Biochemist: The target is a cyclase from Nitrospirota, possibly just one domain of it: MDMPTYMLMRLKVRDFFTWKKIYDTQLMKRIEVGLIEKYLFQGTDDTTEVTILYQAKDLARARAFSASPELRERMEKAGVVKGPEIYFLNSYSEAVAMASGF

The starting nanobody, numbered sequentially along its chain, is: QVQLVESGGGLVQAGGSLRLSCAASGYTSRIYWIGWFRQAPGKEREGVAAMLLRTGLPLYADSVKGRFTISRDKGKNTVYLQMDSLKPEDTATYYCAASYSGNYDENNLHWGQGTQVTVSS

Predicted complex (target, then binder):
């Protein structure tokens, strides 16, 4: 069993609720590519600054999705005006916990 | 917490139709979406269709678009999956699942027991 990998996405949207409506329509696509939303954050000083932390069940599918022209087109239609900035991450603390035989 | 009970599975010839039901009971307020998943032996569980309950918006996997229709019964907390033009590849155990959030996390979903759909050639 592979350690969970995470994908952090940062973006700025023109209007949060317009973006969120379109975001919700992509639930089946996120399931298909193995992206589990753990948190969806809004900036405390600016609710149009959006940060999303996903667990990526399938790193290869998540990488392909994040690089796809389909994602870029959808982000533009949803009113993303800056980003997305995407980071693939491992959890150091989970890695240490799993390596423990104790 | 919500309890989900699926029904309507069975054996059907290719090209046929079945209608699955998912009856929700218990704590049903604030469910964000109810959806259908399926798993064939030796394969990963996959999403089939879901409905966002606030708006009634249906969502479909590409493999079932145009053949399957998700709907709901007003006032009965029941979600349906109408499956038309069935193919042998649709053979699987079908599960109803509910989420109180807008995301998908298999470990945090509420699952039904499953109903078998078998499509013969």
């Amino acid at each position: 069993m592979d350690m969970p990998t995470y994908m952090l996405m940062r973006l700025k949207v023109r209007d949060f609720f317009t973006w969120k409506k379109i975001y919700d329509t992509q639930l089946m696509k996120r399931i298909e590519v193995g992206l589990i939303e753990k948190y969806l954050f809004q900036g405390t000083d600016d609710t149009t600054e959006v940060t999303i932390l996903y667990q990526a069940k399938d790193l290869a599918r998540a990488r392909a999705f994040s690089a796809s022209p389909e994602l870029r087109e959808r982000m533009e239609k949803a009113g993303v005006v800056k980003g997305p900035e995407i980071y693939f991450l491992n959890s150091y603390s989970e890695a240490v916990a799993m390596a423990s035989g104790f | 917490q919500v309890q989900l009970v699926e029904s309507g599975g069975g054996l059907v010839q290719a090209g046929g139709s079945l209608r699955l039901s998912c009856a929700a009971s218990g704590y049903t307020s604030r469910i964000y979406w109810i959806g259908w998943f399926r798993q064939a032996p030796g394969k990963e569980r996959e999403g089939v269709a879901a409905m966002l309950l606030r708006t009634g918006l249906p969502l479909y996997a590409d493999s079932v678009k145009g053949r399957f229709t998700i709907s709901r019964d007003k006032g009965k907390n029941t979600v349906y999956l109408q499956m038309d033009s069935l193919k042998p590849e649709d053979t699987a155990t079908y599960y109803c699942a509910a989420s109180y959030s807008g995301n998908y996390d298999e470990n945090n979903l509420h699952w039904g027991q499953g109903t078998q759909v078998t499509v013969s050639s």

How does it sit?

Structural biologist: Every structure and outcome here is computed, not measured. The nanobody lies across a target helix and the neighboring strand. In CDR1, Tyr32 hydrogen-bonds to target Lys20 and Asp24, and Trp33 rests on target Leu27. In CDR2, Leu52 meets target Asp24, and Leu59 covers target Thr25 and Leu27. Framework Phe37 and CDR3 Tyr104 share target Ile31. Further along CDR3, Asp105 and Glu106 form salt bridges with target Lys38 and Lys57, respectively. Framework Asp62 sits near a like charge, target Glu32.

Biochemist: The first trial is Y32D+L52G+Y104I, replacing residues that touch target Lys20, Asp24 and Ile31. What happens?

Structural biologist: It is predicted to destabilize the complex greatly, and no reliable pose emerges. Aspartate may repel target Asp24, while glycine and isoleucine offer less packing surface, but the effects can't be separated.

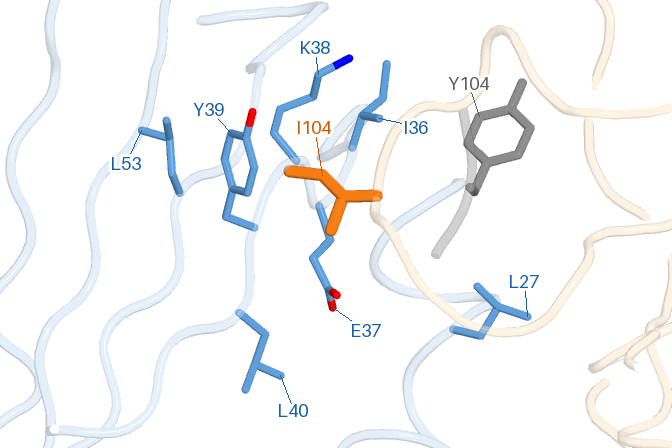
Y104I overlaid on the earlier pose near target Leu27, Ile36 and Lys38, with the old side chain gray, the new one orange and target residues blue. Each close-up shows one of several predicted models, with close polar atoms joined by dashes; the discussion ignores those that don't recur across predictions.

Biochemist: What about Y32K+W33V, at the CDR1 contacts with target Lys20, Asp24 and Leu27?

Structural biologist: The pair is predicted to destabilize the complex, leaving its placement uncertain. Removing neighboring aromatic rings together may cost too much contact in this setting.

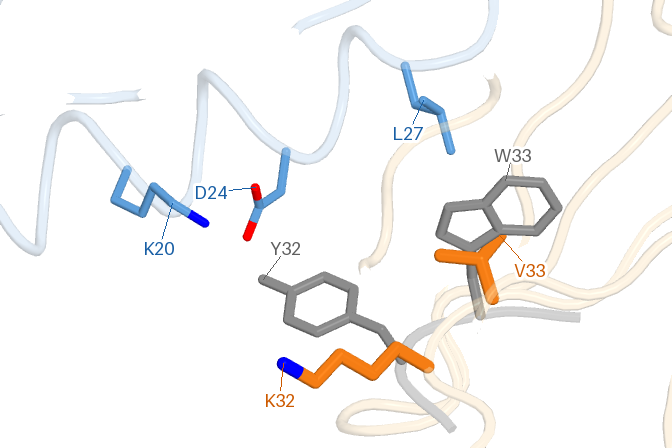
Y32K+W33V with target Lys20, Asp24 and Leu27.

Biochemist: Y32R+W33V+Y100R+G102L changes those same CDR1 contacts, plus CDR3 Tyr100, which has no steady partner, and Gly102, which grazes target Leu27 and Arg30.

Structural biologist: This too is predicted to destabilize the complex. Without a dependable pose, I can't assign a cause.

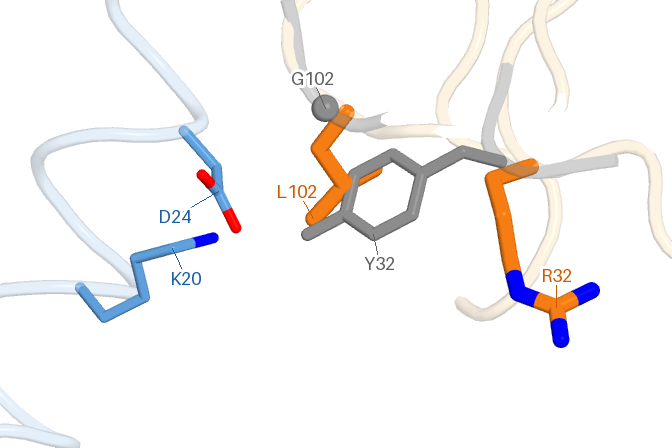
G102L and Y32R with target Lys20 and Asp24.

Biochemist: And W33S+L59R? Both old residues lie against target Leu27, and Leu59 also meets target Thr25.

Structural biologist: A large destabilization is predicted, with no convincing pose. A small polar group and a long charged one may together cover the target's leucine poorly.

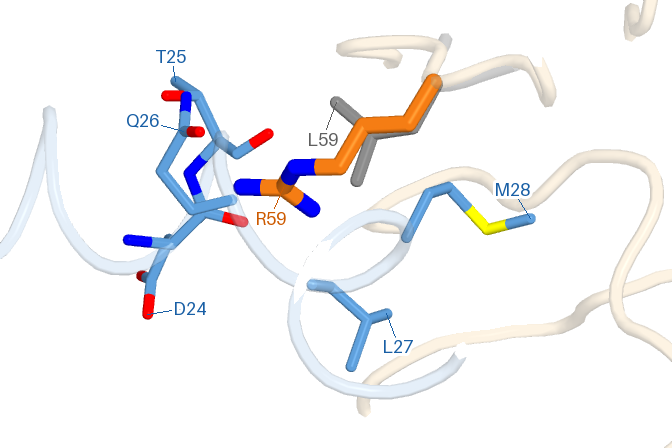
L59R overlaid on the earlier pose, near target Thr25, Leu27 and Met28.

Biochemist: Next is Y32R+G102V+Y104F, changing the hydrogen bonds to target Lys20 and Asp24, the glycine near target Leu27, and the ring on target Ile31.

Structural biologist: It is predicted to stabilize the complex, and all three changes enter the baseline. Arg32 has no steady contact, so the tyrosine's hydrogen bonds are dispensable here. Val102 packs against target Asp24, and Phe104 reaches target Ile36 as well as Ile31. The added nonpolar packing plausibly helps, though no change is isolated.

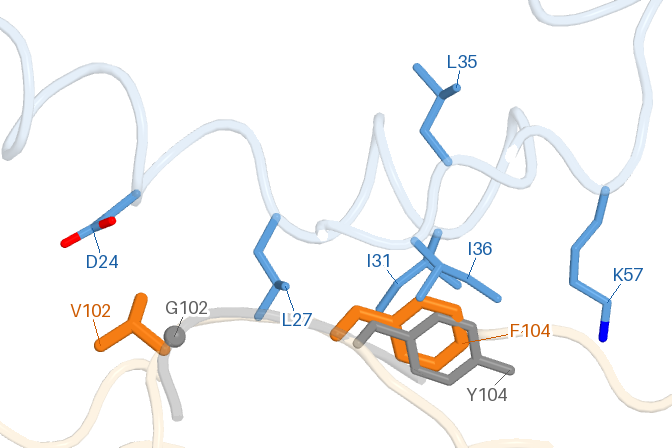
Y104F and G102V with target Asp24, Leu27, Ile31 and Ile36.

Biochemist: From that baseline, what does L59M+F104L+E106Q do? Leu59 covers target Thr25 and Leu27, Phe104 spans the target isoleucines, and Glu106 pairs with target Lys57.

Structural biologist: It is predicted to destabilize the complex sharply, with no trustworthy pose. Leucine lacks the ring's broad face and glutamine cannot form a salt bridge, so either could contribute.

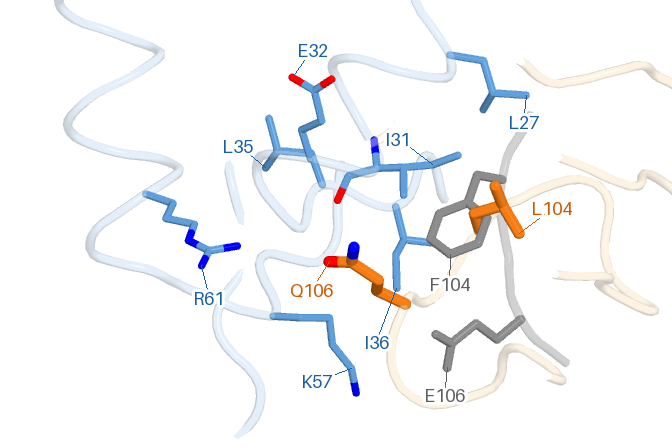
F104L and E106Q with target Ile31, Ile36 and Lys57.

Biochemist: Consider R54Y+L59Q+V102H. Arg54 in CDR2 has no steady partner, Leu59 meets target Thr25 and Leu27, and Val102 meets target Asp24.

Structural biologist: The prediction is that it destabilizes the complex. Gln59 keeps the packing and adds hydrogen bonds to the backbone of target Asp24, Leu27 and Met28. But neither Tyr54 nor His102 holds a contact, and binder Leu57 leaves target Thr25. The lost packing may outweigh the new bonds.

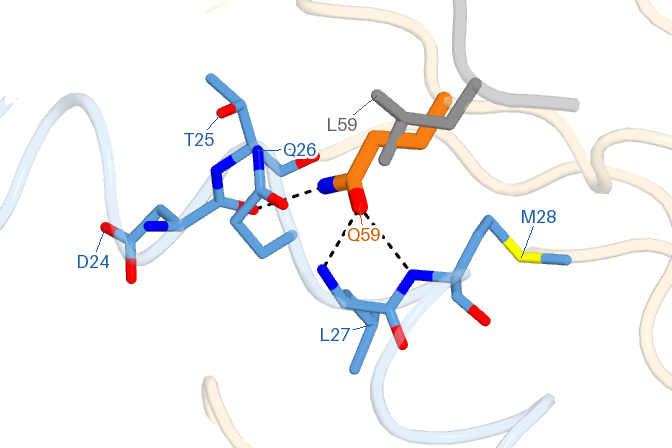
L59Q with target Asp24, Thr25, Leu27 and Met28.

Biochemist: How about A50Y+F104W+D105F? Ala50 in CDR2 brushes target Met28, Phe104 covers target Ile31 and Ile36, and Asp105 touches target Ile36 and pairs with target Lys38.

Structural biologist: That is predicted to destabilize the complex severely, and the pose is unresolved. Larger side chains may crowd the interface, and Phe105 gives up the charge that complements the lysine.

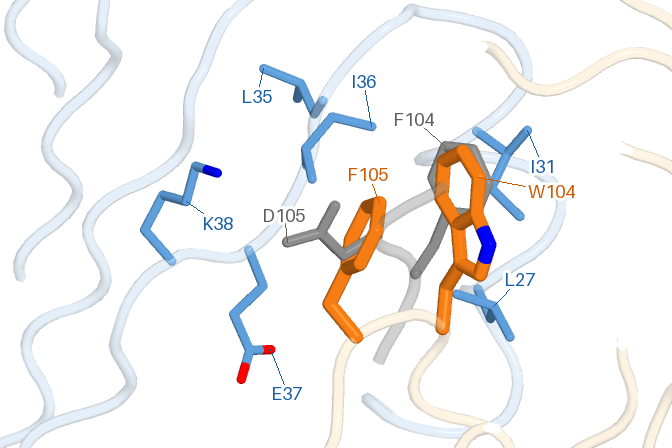
F104W and D105F with target Ile31, Ile36 and Lys38.

Biochemist: What does F104L+E106Q do, at the contacts with the target isoleucines and Lys57, when binder Leu59 stays?

Structural biologist: Again it is predicted to destabilize the complex greatly, with no reliable pose. So the earlier loss didn't require L59M. The ring, the acid or both probably matter.

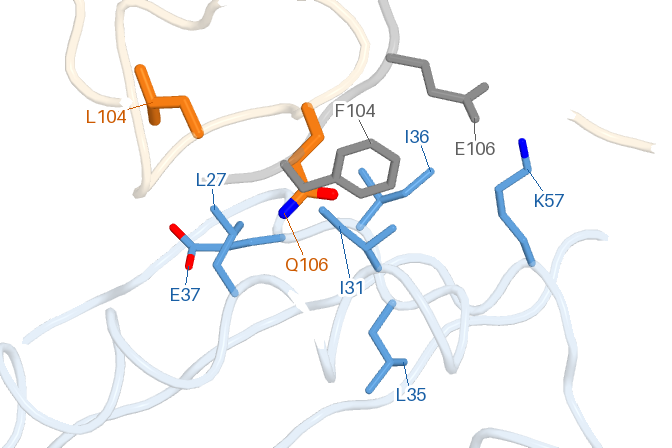
F104L+E106Q overlaid on the earlier pose, with target Ile31, Ile36 and Lys57.

Biochemist: Then L52M+R54Y+L59I+N103D. Leu52 now only skims target Asp24, Thr25 and Leu27, Arg54 lacks a steady partner, Leu59 covers target Thr25 and Leu27, and Asn103 lies against target Glu37.

Structural biologist: The set is predicted to destabilize the complex heavily. Asp103 could repel the target's glutamate, and the reshaped CDR2 side chains might fit poorly, but there is no firm pose to check.

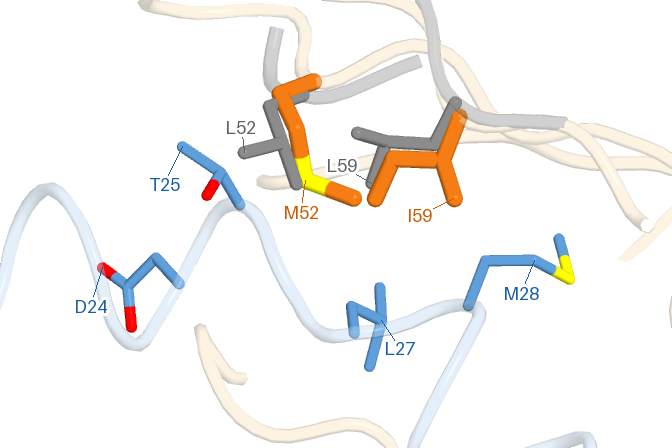
L59I and L52M overlaid on the earlier pose, with target Asp24, Thr25 and Leu27.

Biochemist: W33V+V102L+F104Y changes the residues on target Leu27, Asp24 and the isoleucines, respectively. How does it fare?

Structural biologist: It is predicted to destabilize the complex markedly, with no settled placement. Reshaping these packing positions together may spoil their joint fit, which needn't mean each change is harmful alone.

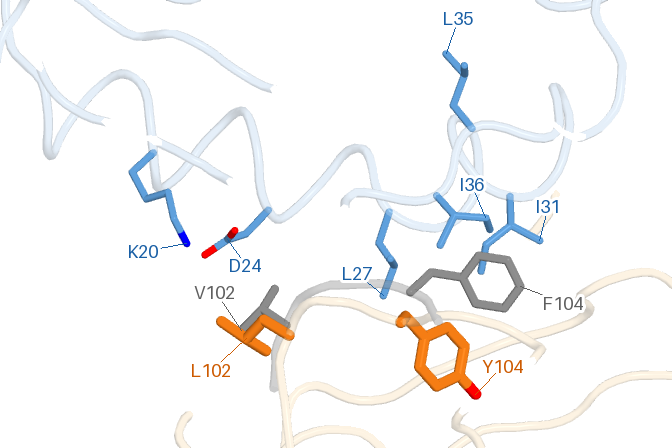
F104Y and V102L with target Asp24, Leu27, Ile31 and Ile36.

Biochemist: And R54E+V102N+F104L+E106Y? Arg54 has no steady contact, while the others meet target Asp24, the isoleucines and Lys57.

Structural biologist: Here the prediction is a large destabilization, without a credible pose. Once more the ring at 104 and the acid at 106 go together, so their contributions stay entangled.

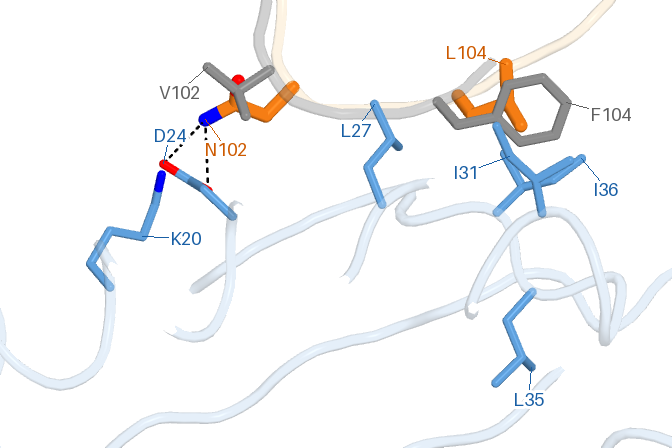
F104L and V102N with target Asp24, Ile31 and Ile36.

Biochemist: What about W33M+R54Q+L59N? Trp33 and Leu59 share target Leu27, Leu59 also meets target Thr25, and Arg54 has no steady partner.

Structural biologist: Predicted stability is about unchanged, so the baseline stays. The pose shifts, with Met33 still on target Leu27. Asn59 keeps its packing and hydrogen-bonds to the backbone of target Asp24, Thr25, Leu27 and Met28, while framework Glu44 pairs with target Arg61. However, binder Val102 and Asn103 lose their packing, and binder Asp62 nears target Glu70, a like charge. The gains and losses may cancel.

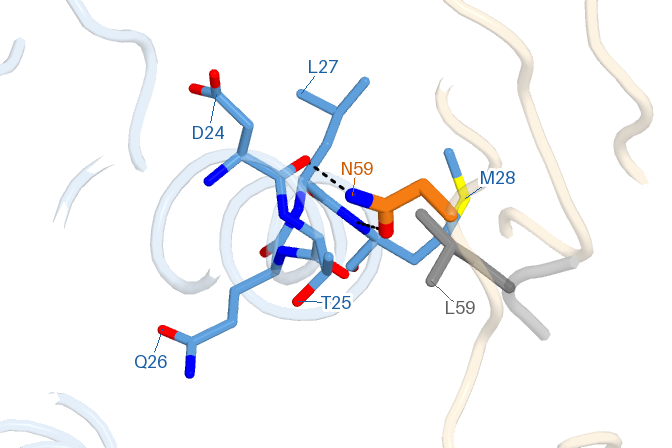
L59N with target Asp24, Thr25, Leu27 and Met28.

Biochemist: Take W33I+N103T+F104Y, at the contacts with target Leu27, Glu37 and the isoleucines.

Structural biologist: It is predicted to destabilize the complex strongly, and the pose is undetermined. Threonine branches close to the backbone and might disturb CDR3 beside the target's strand, but that is conjecture.

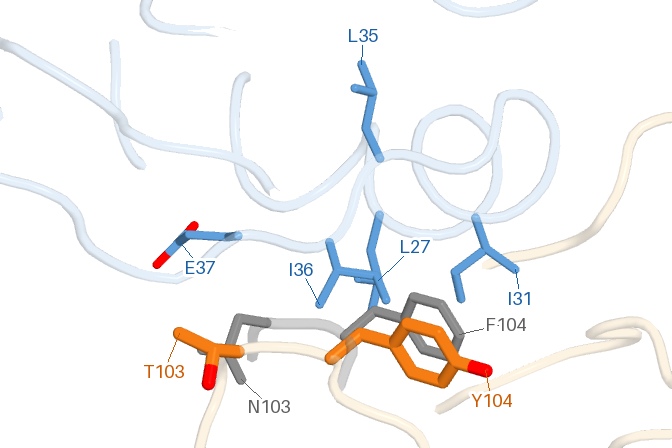
F104Y and N103T with target Ile31, Ile36 and Glu37.

Biochemist: What of S29F+V102L+F104Y? Ser29 in CDR1 has no steady contact, Val102 meets target Asp24, and Phe104 covers the target isoleucines.

Structural biologist: This is predicted to leave stability much the same, and the baseline holds. Phe29 finds no steady partner, Leu102 touches the target only lightly, and Tyr104 keeps both isoleucines. Binder Ala61 gains target Met28, and binder Glu44 pairs with target Arg61 but nears target Asp58. The same CDR3 changes fared far worse alongside W33V, so their setting evidently matters.

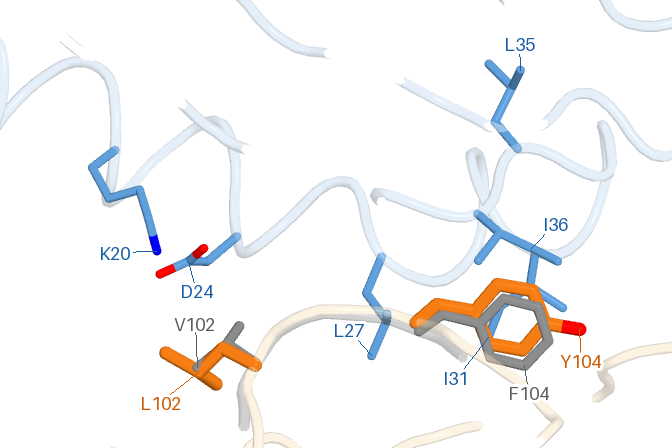
F104Y and V102L with target Asp24, Leu27, Ile31 and Ile36.

Biochemist: And W33V+N108K? Trp33 rests on target Leu27, and Asn108 in CDR3 has no steady partner.

Structural biologist: The pair is predicted to stabilize the complex and joins the baseline. Val33 only grazes target Leu27, while binder Phe104 takes up that leucine and leaves target Ile36. Binder Glu44 pairs with target Arg61. Yet binder Val102 loses target Asp24, and Lys108 sits near a like charge, target Lys38, so the contacts explain the gain only partly. Perhaps the smaller residue at 33 suits this CDR3: the earlier W33V variants all lacked Val102 and Phe104.

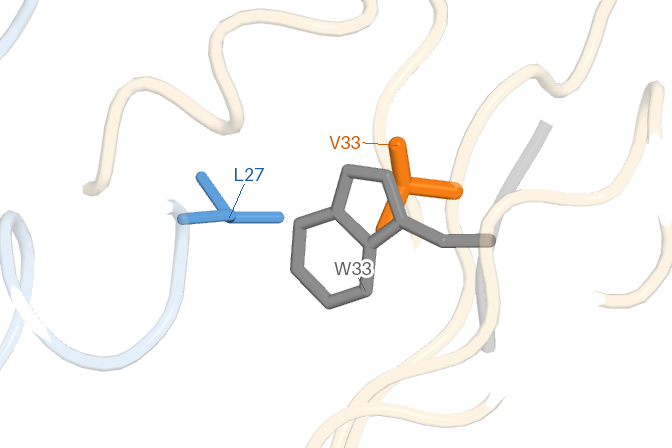
W33V with target Leu27.

Biochemist: Now T28I+S29F+Y100P+N107D. Thr28 and Ser29 in CDR1 and Tyr100 in CDR3 have no steady contacts, while CDR3 Asn107 brushes target Ile36 and Gln55.

Structural biologist: It is predicted to stabilize the complex, and all four changes are kept. Asp107 forms a salt bridge with target Lys38, binder Asp105 now packs against that lysine too, and binder Val102 regains target Asp24. Ile28, Phe29 and Pro100 make no steady contacts. The new charge pair is the most direct explanation, though proline could also stiffen the loop.

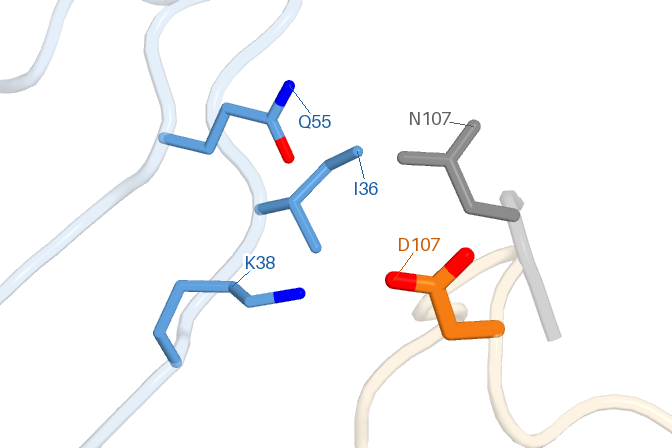
N107D with target Ile36, Lys38 and Gln55.

Biochemist: Which design is best overall?

Structural biologist: That last one, which carries T28I+S29F+Y32R+W33V+Y100P+G102V+Y104F+N107D+N108K. It is predicted to form a far more stable complex than the start, with moderate confidence in the interface.

Its sequence is: QVQLVESGGGLVQAGGSLRLSCAASGYIFRIRVIGWFRQAPGKEREGVAAMLLRTGLPLYADSVKGRFTISRDKGKNTVYLQMDSLKPEDTATYYCAASPSVNFDEDKLHWGQGTQVTVSS

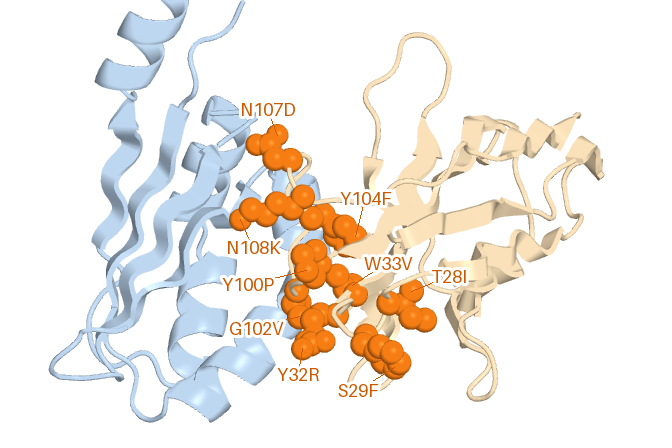
The final complex, with the target pale blue, the binder pale orange and side chains that differ from the start as orange spheres.

Biochemist: So what does this target want from a binder?

Structural biologist: The predictions favor nonpolar cover for its helix: binder Phe104 on target Leu27 and Ile31, Phe37 on target Ile31, Leu59 on target Thr25 and Leu27, and a compact Val102 against target Asp24. Position 104 seems to suit phenylalanine, or tyrosine in some settings. Position 59 can accept asparagine, which bonds to the target's backbone, and 33 can be small when CDR3 covers target Leu27.

Around that patch, they favor acids facing the target's basic residues: Asp105 and Asp107 at Lys38, Glu106 at Lys57, and Glu44 at Arg61. Neutral Asn103 packs against target Glu37 and hydrogen-bonds to its backbone.

They disfavor combinations that put an aliphatic residue or tryptophan at 104, remove the acid at 105 or 106, or place an acid at 103 beside target Glu37. Since every change came with others, these are preferences among combinations, and none is proven for a single residue.